The target is the acyl carrier protein of Sorangiineae bacterium MSr11954.

Target sequence: MASENDILSVVREIVRGTLKGDMLEDDADIFDAGATSLTVVDLQLQLEERLNRRAPTHRLMASPSIQGWATIYSSAQAGPAT

Starting minibinder: MIEELRKAFEEFLENATDETEENAKKELKKVIADLRVPLHLKKVQGRKIELLREVIEMNLNFSKSSPYYKFSKDLMEEILKKLEEIKAAQ

Co-folded model of the target and the binder:
Amino acid sequence: MASENDILSVVREIVRGTLKGDMLEDDADIFDAGATSLTVVDLQLQLEERLNRRAPTHRLMASPSIQGWATIYSSAQAGPAT
Amino acid sequence: MIEELRKAFEEFLENATDETEENAKKELKKVIADLRVPLHLKKVQGRKIELLREVIEMNLNFSKSSPYYKFSKDLMEEILKKLEEIKAAQ
């Protein structure tokens, strides 16, 4: 089972890697850092695979930071629903 | 059908209202349905297509009330290019 700190590390890795923002702070807005709606789709696909869980898109777009997404994914139910 | 979606997006860019948002969503759903025609590819691309629809629709909605989620001409072009790429890969 992934801990919240493990989930935070995964979210940070994927977001920073995708945006090429190695210095992006955990509370920084990813759209201010260059993300677009298409970036969100790419990030969700990667995170779903890595974390084995899905998060509601509307929550992710309402809290668009590494920390905000980590919190959301930490509360998400593990296990794929397809 | 992607040509009609482009027109709907351009109308939304020019005047972002509930009416132009709903028309853009309508045309987007038509394109999404067409992309799902090859049922044997459903699982491979179905999640990506579903997420594209959700995120684009939310962007259209948020753009009317927040400059934060700006729907721009550049974003429109990238979206249309992505949809064409998915269609071509089928």
């Amino acid at each position: 089972m992934a801990s919240e700190n493990d989930i935070l590390s995964v979210v940070r890795e994927i977001v920073r890697g995708t945006l090429k923002g190695d210095m992006l702070e955990d509370d920084a807005d990813i759209f201010d850092a260059g993300a677009t709606s298409l970036t969100v789709v790419d990030l969700q696909l990667q995170l779903e695979e890595r974390l084995n869980r899905r998060a509601p898109t509307h929550r992710l777009m309402a809290s668009p930071s590494i920390q905000g997404w980590a919190t959301i994914y930490s509360s998400a139910q593990a296990g794929p629903a397809t | 059908m992607i040509e009609e979606l482009r027109k709907a997006f351009e109308e939304f860019l020019e005047n972002a209202t509930d009416e132009t948002e709903e028309n853009a969503k309508k045309e987007l759903k038509k394109v999404i349905a067409d992309l799902r025609v090859p049922l044997h590819l459903k699982k491979v691309q179905g999640r990506k297509i579903e997420l594209l629809r959700e995120v684009i629709e939310m962007n259209l909605n948020f753009s009317k009330s927040s400059p934060y989620y700006k729907f721009s001409k550049d974003l429109m072009e990238e979206i249309l290019k992505k949809l064409e790429e998915i269609k071509a890969a089928q």

Every structure and binding outcome here comes from computation, and nothing has been measured.

Replacing the binder's arginine 47 with threonine and tyrosine 68 with phenylalanine is predicted to disfavor binding. In helix 3, Arg47 forms a salt bridge with target Glu48 and rests against Leu45 and Arg54, whereas the short, uncharged threonine only grazes Leu45. Loop residue 68 shifts from target Asp29 to Met61 and Pro64. The lost bridge is a plausible cost, though the two replacements can't be separated. The starting design remains the parent.

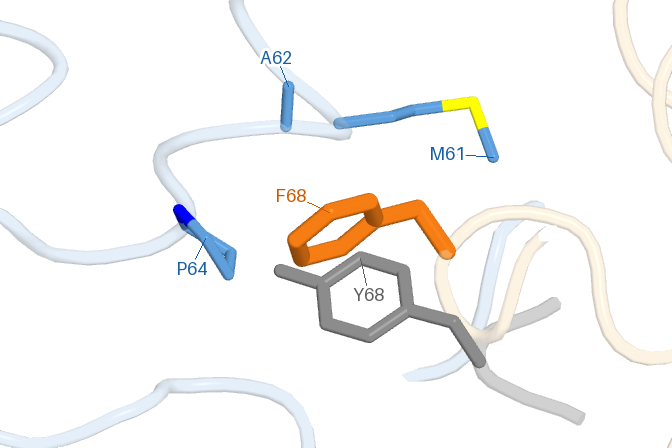
Tyrosine 68 to phenylalanine near target Met61, Ala62 and Pro64, with the old binder overlaid on the new pose (old side chain gray, new orange, target blue). The close-ups each come from a single predicted structure, whose polar contacts are dashed; the text follows the consensus of the predictions, so the two can differ.

For the variant with arginine 47 to histidine and leucine 75 to glutamine, binding probably deteriorates. Histidine still reaches target Glu48, but through a hydrogen bond instead of a salt bridge, and it leaves Leu45. In helix 4, Gln75 keeps just a faint contact with target Thr36. Again, arginine's charge and reach may be missed, and neither replacement is kept.

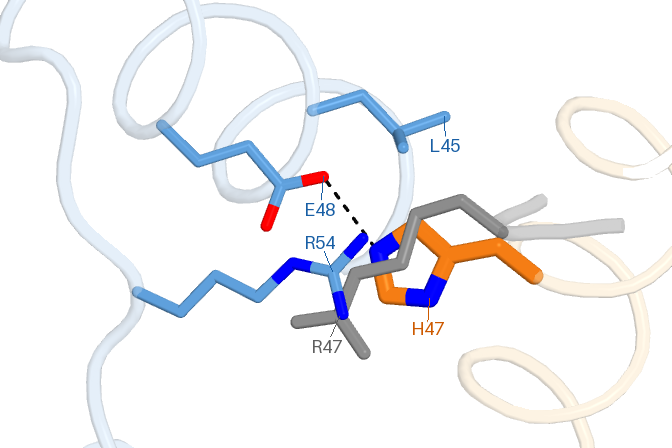
Arginine 47 to histidine beside target Leu45, Glu48 and Arg54.

Next come glutamate 54 to phenylalanine and leucine 75 to phenylalanine, and the predicted result is a steep decline. The variant has no reliable bound structure, so only the parent's contacts offer clues. Binder Glu54 hydrogen-bonds to target Thr57, which a phenylalanine side chain cannot do, and a ring at 75 might crowd target Thr36, Ser37 and Leu38.

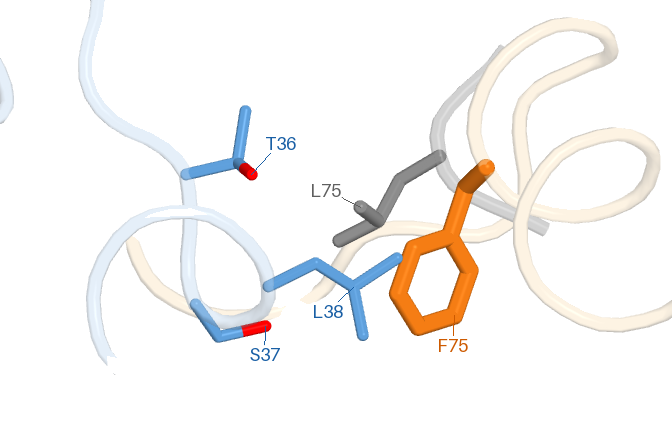
Leucine 75 to phenylalanine by target Thr36, Ser37 and Leu38.

With leucine 51 to asparagine and tyrosine 68 to phenylalanine, modelled binding falls far below the parent's. No convincing complex emerges. Binder Leu51 sits against target Val41, Gln44 and Leu45, a largely greasy patch that a small polar amide would cover poorly. Phe68 appeared earlier in a milder loss, which makes Asn51 the stronger suspect.

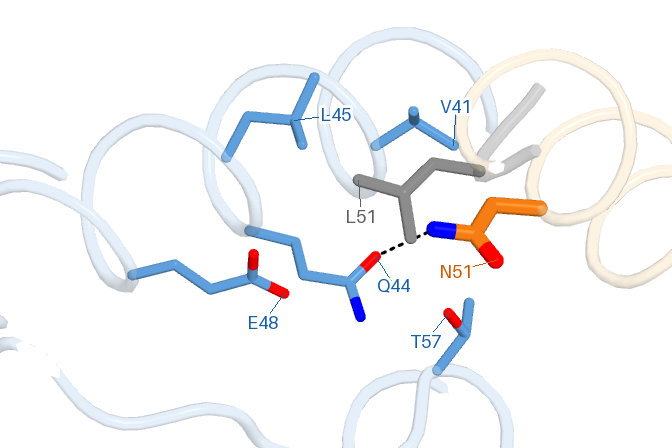
Leucine 51 to asparagine among target Val41, Gln44, Leu45, Glu48 and Thr57.

Leucine 52 to glycine plus glutamate 78 to glutamine gets a prediction of greatly weakened binding. The binder's placement becomes uncertain. Glycine removes the side chain that covers target Val41 and also tends to destabilize helices. That seems more consequential than neutralizing binder Glu78, which only brushes target Leu38 from helix 4.

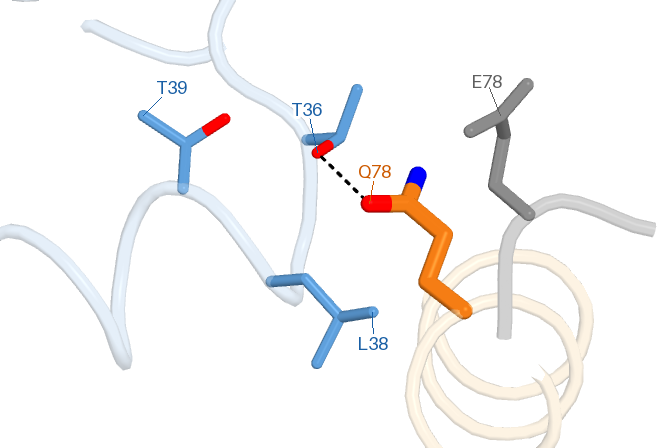
Glutamate 78 to glutamine near target Thr36, Leu38 and Thr39.

Carrying glutamate 21 to arginine and methionine 58 to leucine, the binder is expected to attach more firmly. Residue 21, in helix 2, has no lasting target contact in either form. Leu58 stays against target Thr57 and His58, though here it lacks methionine's contact with Met61. Binder Tyr68 takes over target Phe31 from Tyr69, and Leu75 settles against target Ser37. The less flexible leucine may seat the helix better, but Arg21 could also contribute. This variant becomes the parent.

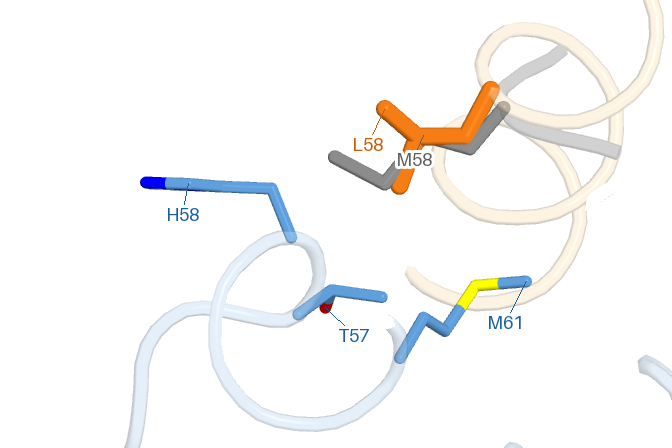
Methionine 58 to leucine beside target Thr57, His58 and Met61.

Arginine 47 to glutamate together with leucine 51 to lysine strongly disfavors binding in the model. Glu47 leaves the interface, as might be expected of an acid facing target Glu48. Lys51 keeps target Val41 and Gln44 and hydrogen-bonds to Thr57, but gives up Leu45, while binder Glu54 loses its own bond to Thr57. The new polar contact apparently cannot pay for the lost salt bridge and hydrophobic cover.

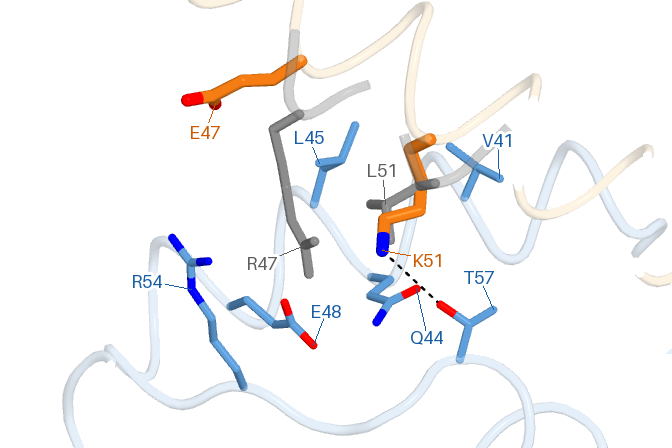
Arginine 47 to glutamate and leucine 51 to lysine, with target Val41, Gln44, Leu45, Glu48 and Thr57.

For leucine 52 to phenylalanine with valine 55 to leucine, binding probably deteriorates sharply. There is no trustworthy pose to inspect. In the parent, both residues meet target Val41, and Val55 also touches target Ser37 and Met61. Both replacements stay hydrophobic but add bulk, so they may hold helix 3 away from the surface.

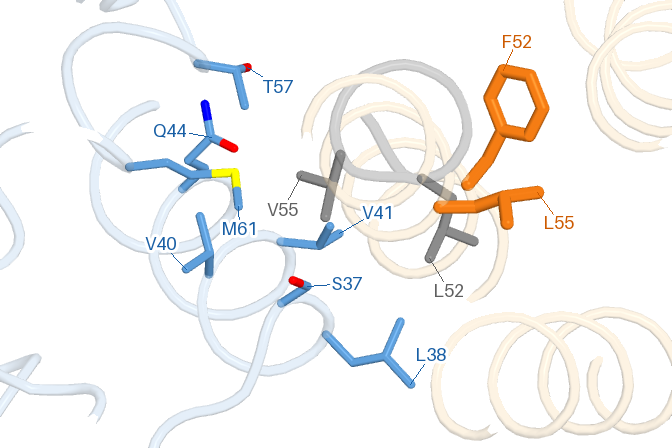
Leucine 52 to phenylalanine and valine 55 to leucine, overlaid on the parent's pose near target Ser37, Leu38, Val41 and Met61.

Changing valine 55 to phenylalanine and glutamate 78 to tyrosine brings a large predicted decline. Again the binder finds no dependable position. Glu78 only skims target Thr36 and Leu38, whereas Val55 is central. Both enlargements at 55 accompany severe losses, which suggests a tight space, although neither comes alone.

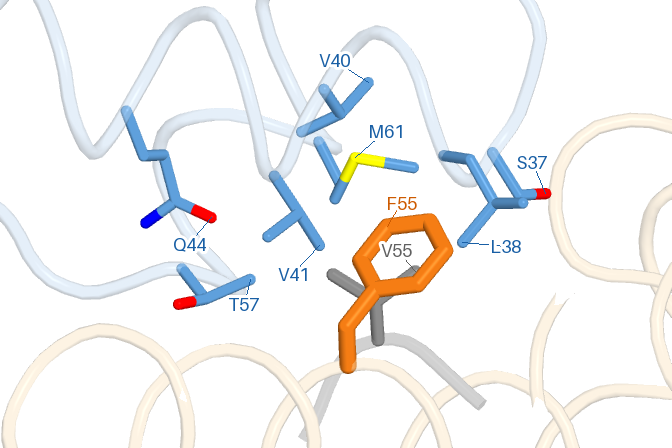
Valine 55 to phenylalanine among target Ser37, Val40, Val41 and Met61.

After leucine 52 to asparagine and leucine 75 to alanine, computed binding drops a long way. The complex is too uncertain to read. Asparagine would put a polar group against target Val41, and alanine is probably too short to keep Leu75's contact with target Ser37.

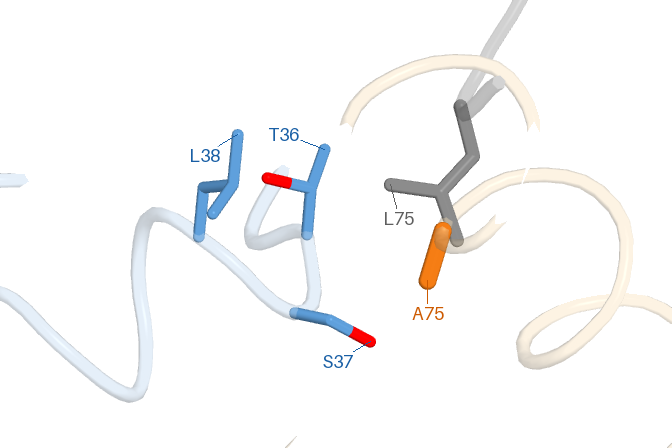
Leucine 75 to alanine by target Thr36, Ser37 and Leu38.

The call for arginine 47 to lysine plus lysine 48 to leucine is much weaker predicted binding. No credible pose results, and the old contacts don't fully explain why. Lysine preserves the charge at 47, and leucine could in principle cover target Leu45 as Lys48 does. Arginine's broad guanidinium group may matter, or the positive charge at 48 may.

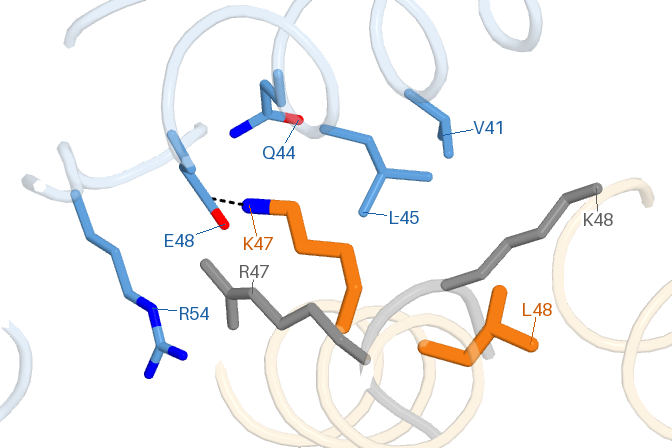
Arginine 47 to lysine and lysine 48 to leucine near target Leu45, Glu48 and Arg54.

With leucine 52 to glutamine and tyrosine 68 to arginine, the binder is expected to hold far less firmly. Its docking is unresolved. Glutamine offers another polar side chain to target Val41, while arginine replaces a ring lying against target Phe31, Ala62 and Pro64. Both plausibly sacrifice hydrophobic packing.

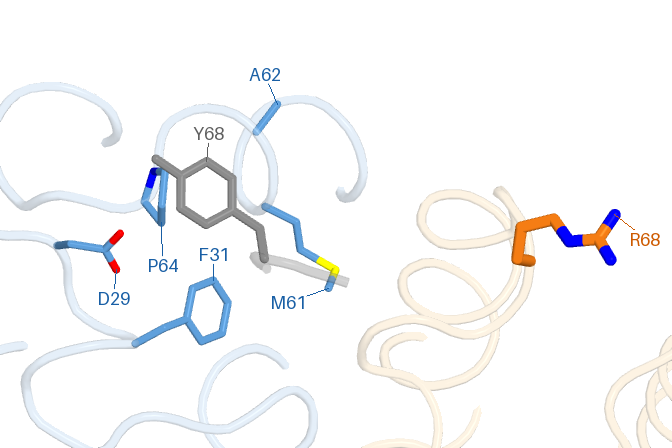
Tyrosine 68 to arginine, overlaid on the parent's pose near target Phe31, Ala62 and Pro64.

Glutamate 54 to leucine combined with tyrosine 69 to methionine is predicted to disfavor binding heavily. The model cannot place this variant with confidence. In the parent, Glu54 hydrogen-bonds to target Thr57, and Tyr69, in the loop, bonds to the backbone of target His58 while touching Met61. Neither new side chain is suited to those bonds, so lost polar anchoring is a reasonable guess.

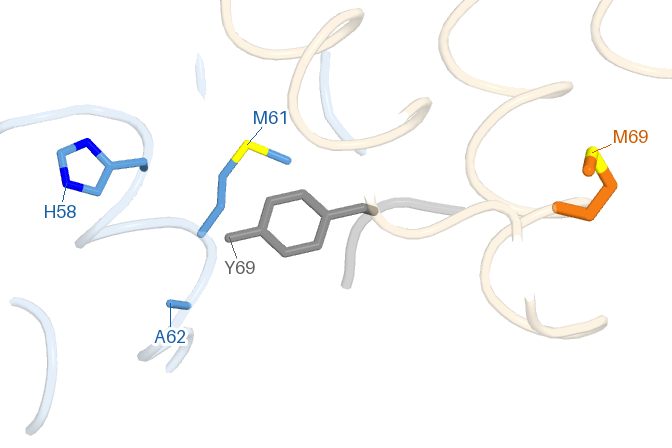
Tyrosine 69 to methionine, overlaid on the parent's pose near target His58, Met61 and Ala62.

For lysine 48 to arginine with isoleucine 79 to valine, binding probably improves. Arg48 keeps the contact with target Leu45 and adds a salt bridge to target Asp42, and binder Glu54 now also nestles against Thr57. The smaller Val79, in helix 4, has only a light touch on target Leu38, so the bridge is the likelier source of the gain. Both replacements pass into the new parent.

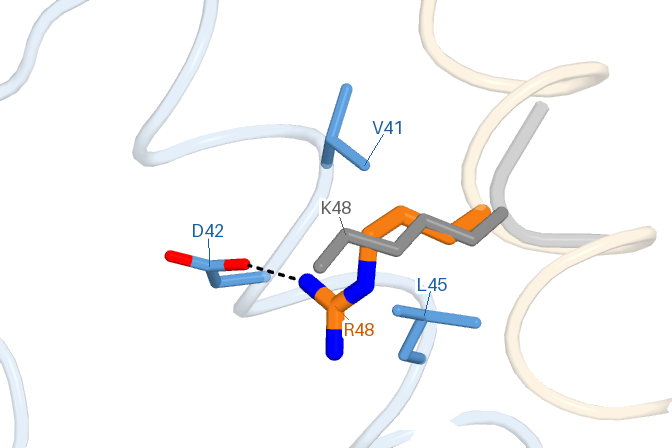
Lysine 48 to arginine beside target Val41, Asp42 and Leu45.

Now leucine 52 becomes isoleucine and phenylalanine 62 becomes alanine, and the predicted outcome is an improvement. Ile52 reaches target Leu38 as well as Val41, and binder Val79 regains a proper contact with Leu38. Isoleucine has leucine's size and greasiness but branches closer to the backbone, which may fit this spot better. Loop residue 62 makes no consistent target contact before or after, though an indirect effect is possible. The parent takes both replacements.

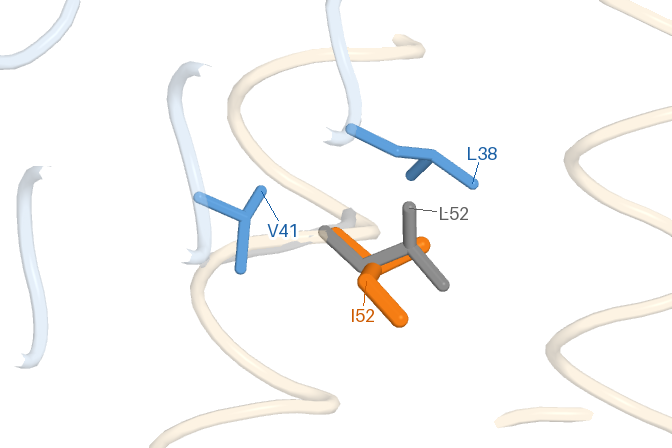
Leucine 52 to isoleucine against target Leu38 and Val41.

After leucine 39 to phenylalanine and glycine 46 to glutamate, modelled binding moves neither up nor down to any real degree. These binder positions, in helices 2 and 3, stay clear of the target in both forms, which likely explains the tolerance. The parent stands.

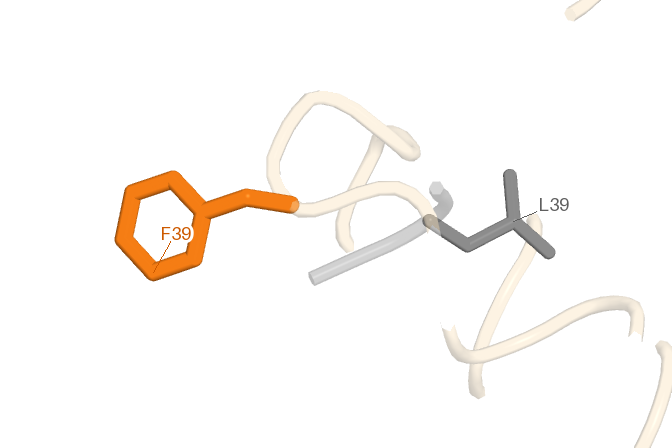
Leucine 39 to phenylalanine, with the old binder overlaid on the new pose and no target residue close enough to draw.

Proline 38 to asparagine plus histidine 40 to lysine leaves predicted binding essentially unchanged. Both lie in the binder's helix 2, and neither the old nor the new side chains engage the target. They are not carried forward.

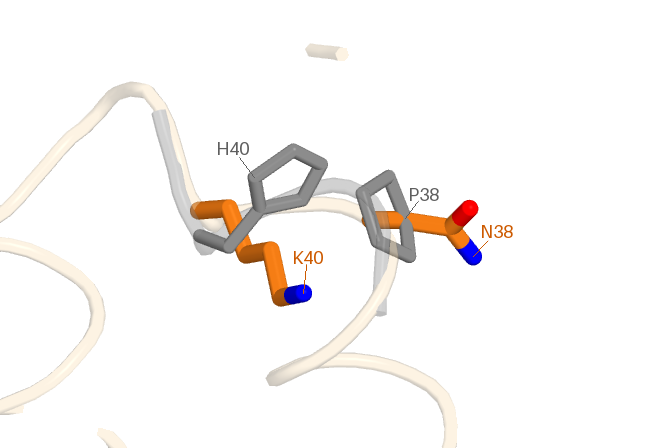
Proline 38 to asparagine and histidine 40 to lysine, with no target residue close enough to draw.

Carrying leucine 51 to tryptophan and leucine 58 to glutamate, the binder is expected to attach much less firmly. Trp51 retains target Val41, Gln44 and Leu45 and adds a hydrogen bond to Thr57. Glu58, however, only grazes target His58 and Met61, where this parent's leucine rests on both and on Thr57. Binder Arg47 also loses target Leu45, and Leu75 loses Ser37. The charge at 58, the bulk at 51, or both may unseat the helix.

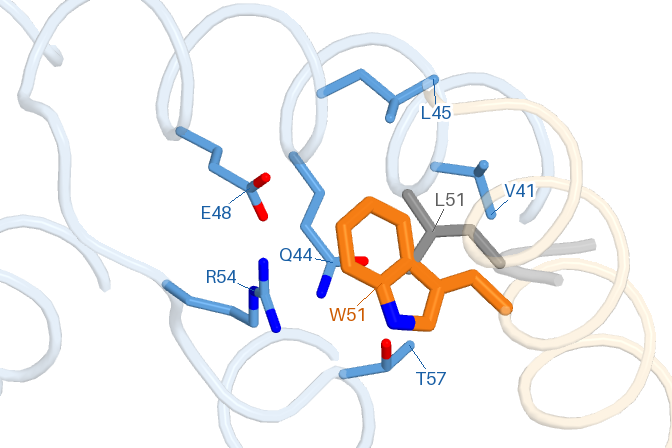
Leucine 51 to tryptophan among target Val41, Gln44, Leu45 and Thr57.

The best design is therefore the parent carrying Arg21, Arg48, Ile52, Leu58, Ala62 and Val79. It has a confidently modelled interface and is predicted to bind far better than the starting design.

Final sequence: MIEELRKAFEEFLENATDETRENAKKELKKVIADLRVPLHLKKVQGRRIELIREVIELNLNASKSSPYYKFSKDLMEEVLKKLEEIKAAQ

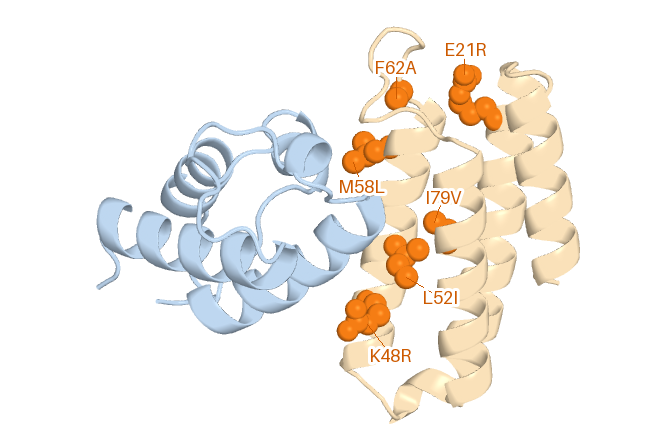
The final complex, with the target pale blue, the binder pale orange and side chains that differ from the start as orange spheres.

For this target, the predictions favor a binder whose helix 3 presents modest aliphatic side chains: Leu51 on target Val41, Gln44 and Leu45, Ile52 on Leu38 and Val41, Val55 on Ser37, Val41 and Met61, and Leu58 on Thr57, His58 and Met61. Around that core, they favor arginines at binder positions 47 and 48 to pair with target Glu48 and Asp42, and a hydrogen-bonding glutamate at 54 for Thr57. Further support comes from binder Asn59 and Leu75 at target Ser37, Tyr69 at Phe31, and Glu78, Val79 and Lys82 around Leu38.

The things to avoid, by the same predictions, are polar, charged or aromatic replacements in the aliphatic core, glycine at 52, extra bulk at 55, hydrophobic residues at 54 and loss of Arg47. Since every variant pairs two replacements, these preferences are inferences, firmest where several variants agree.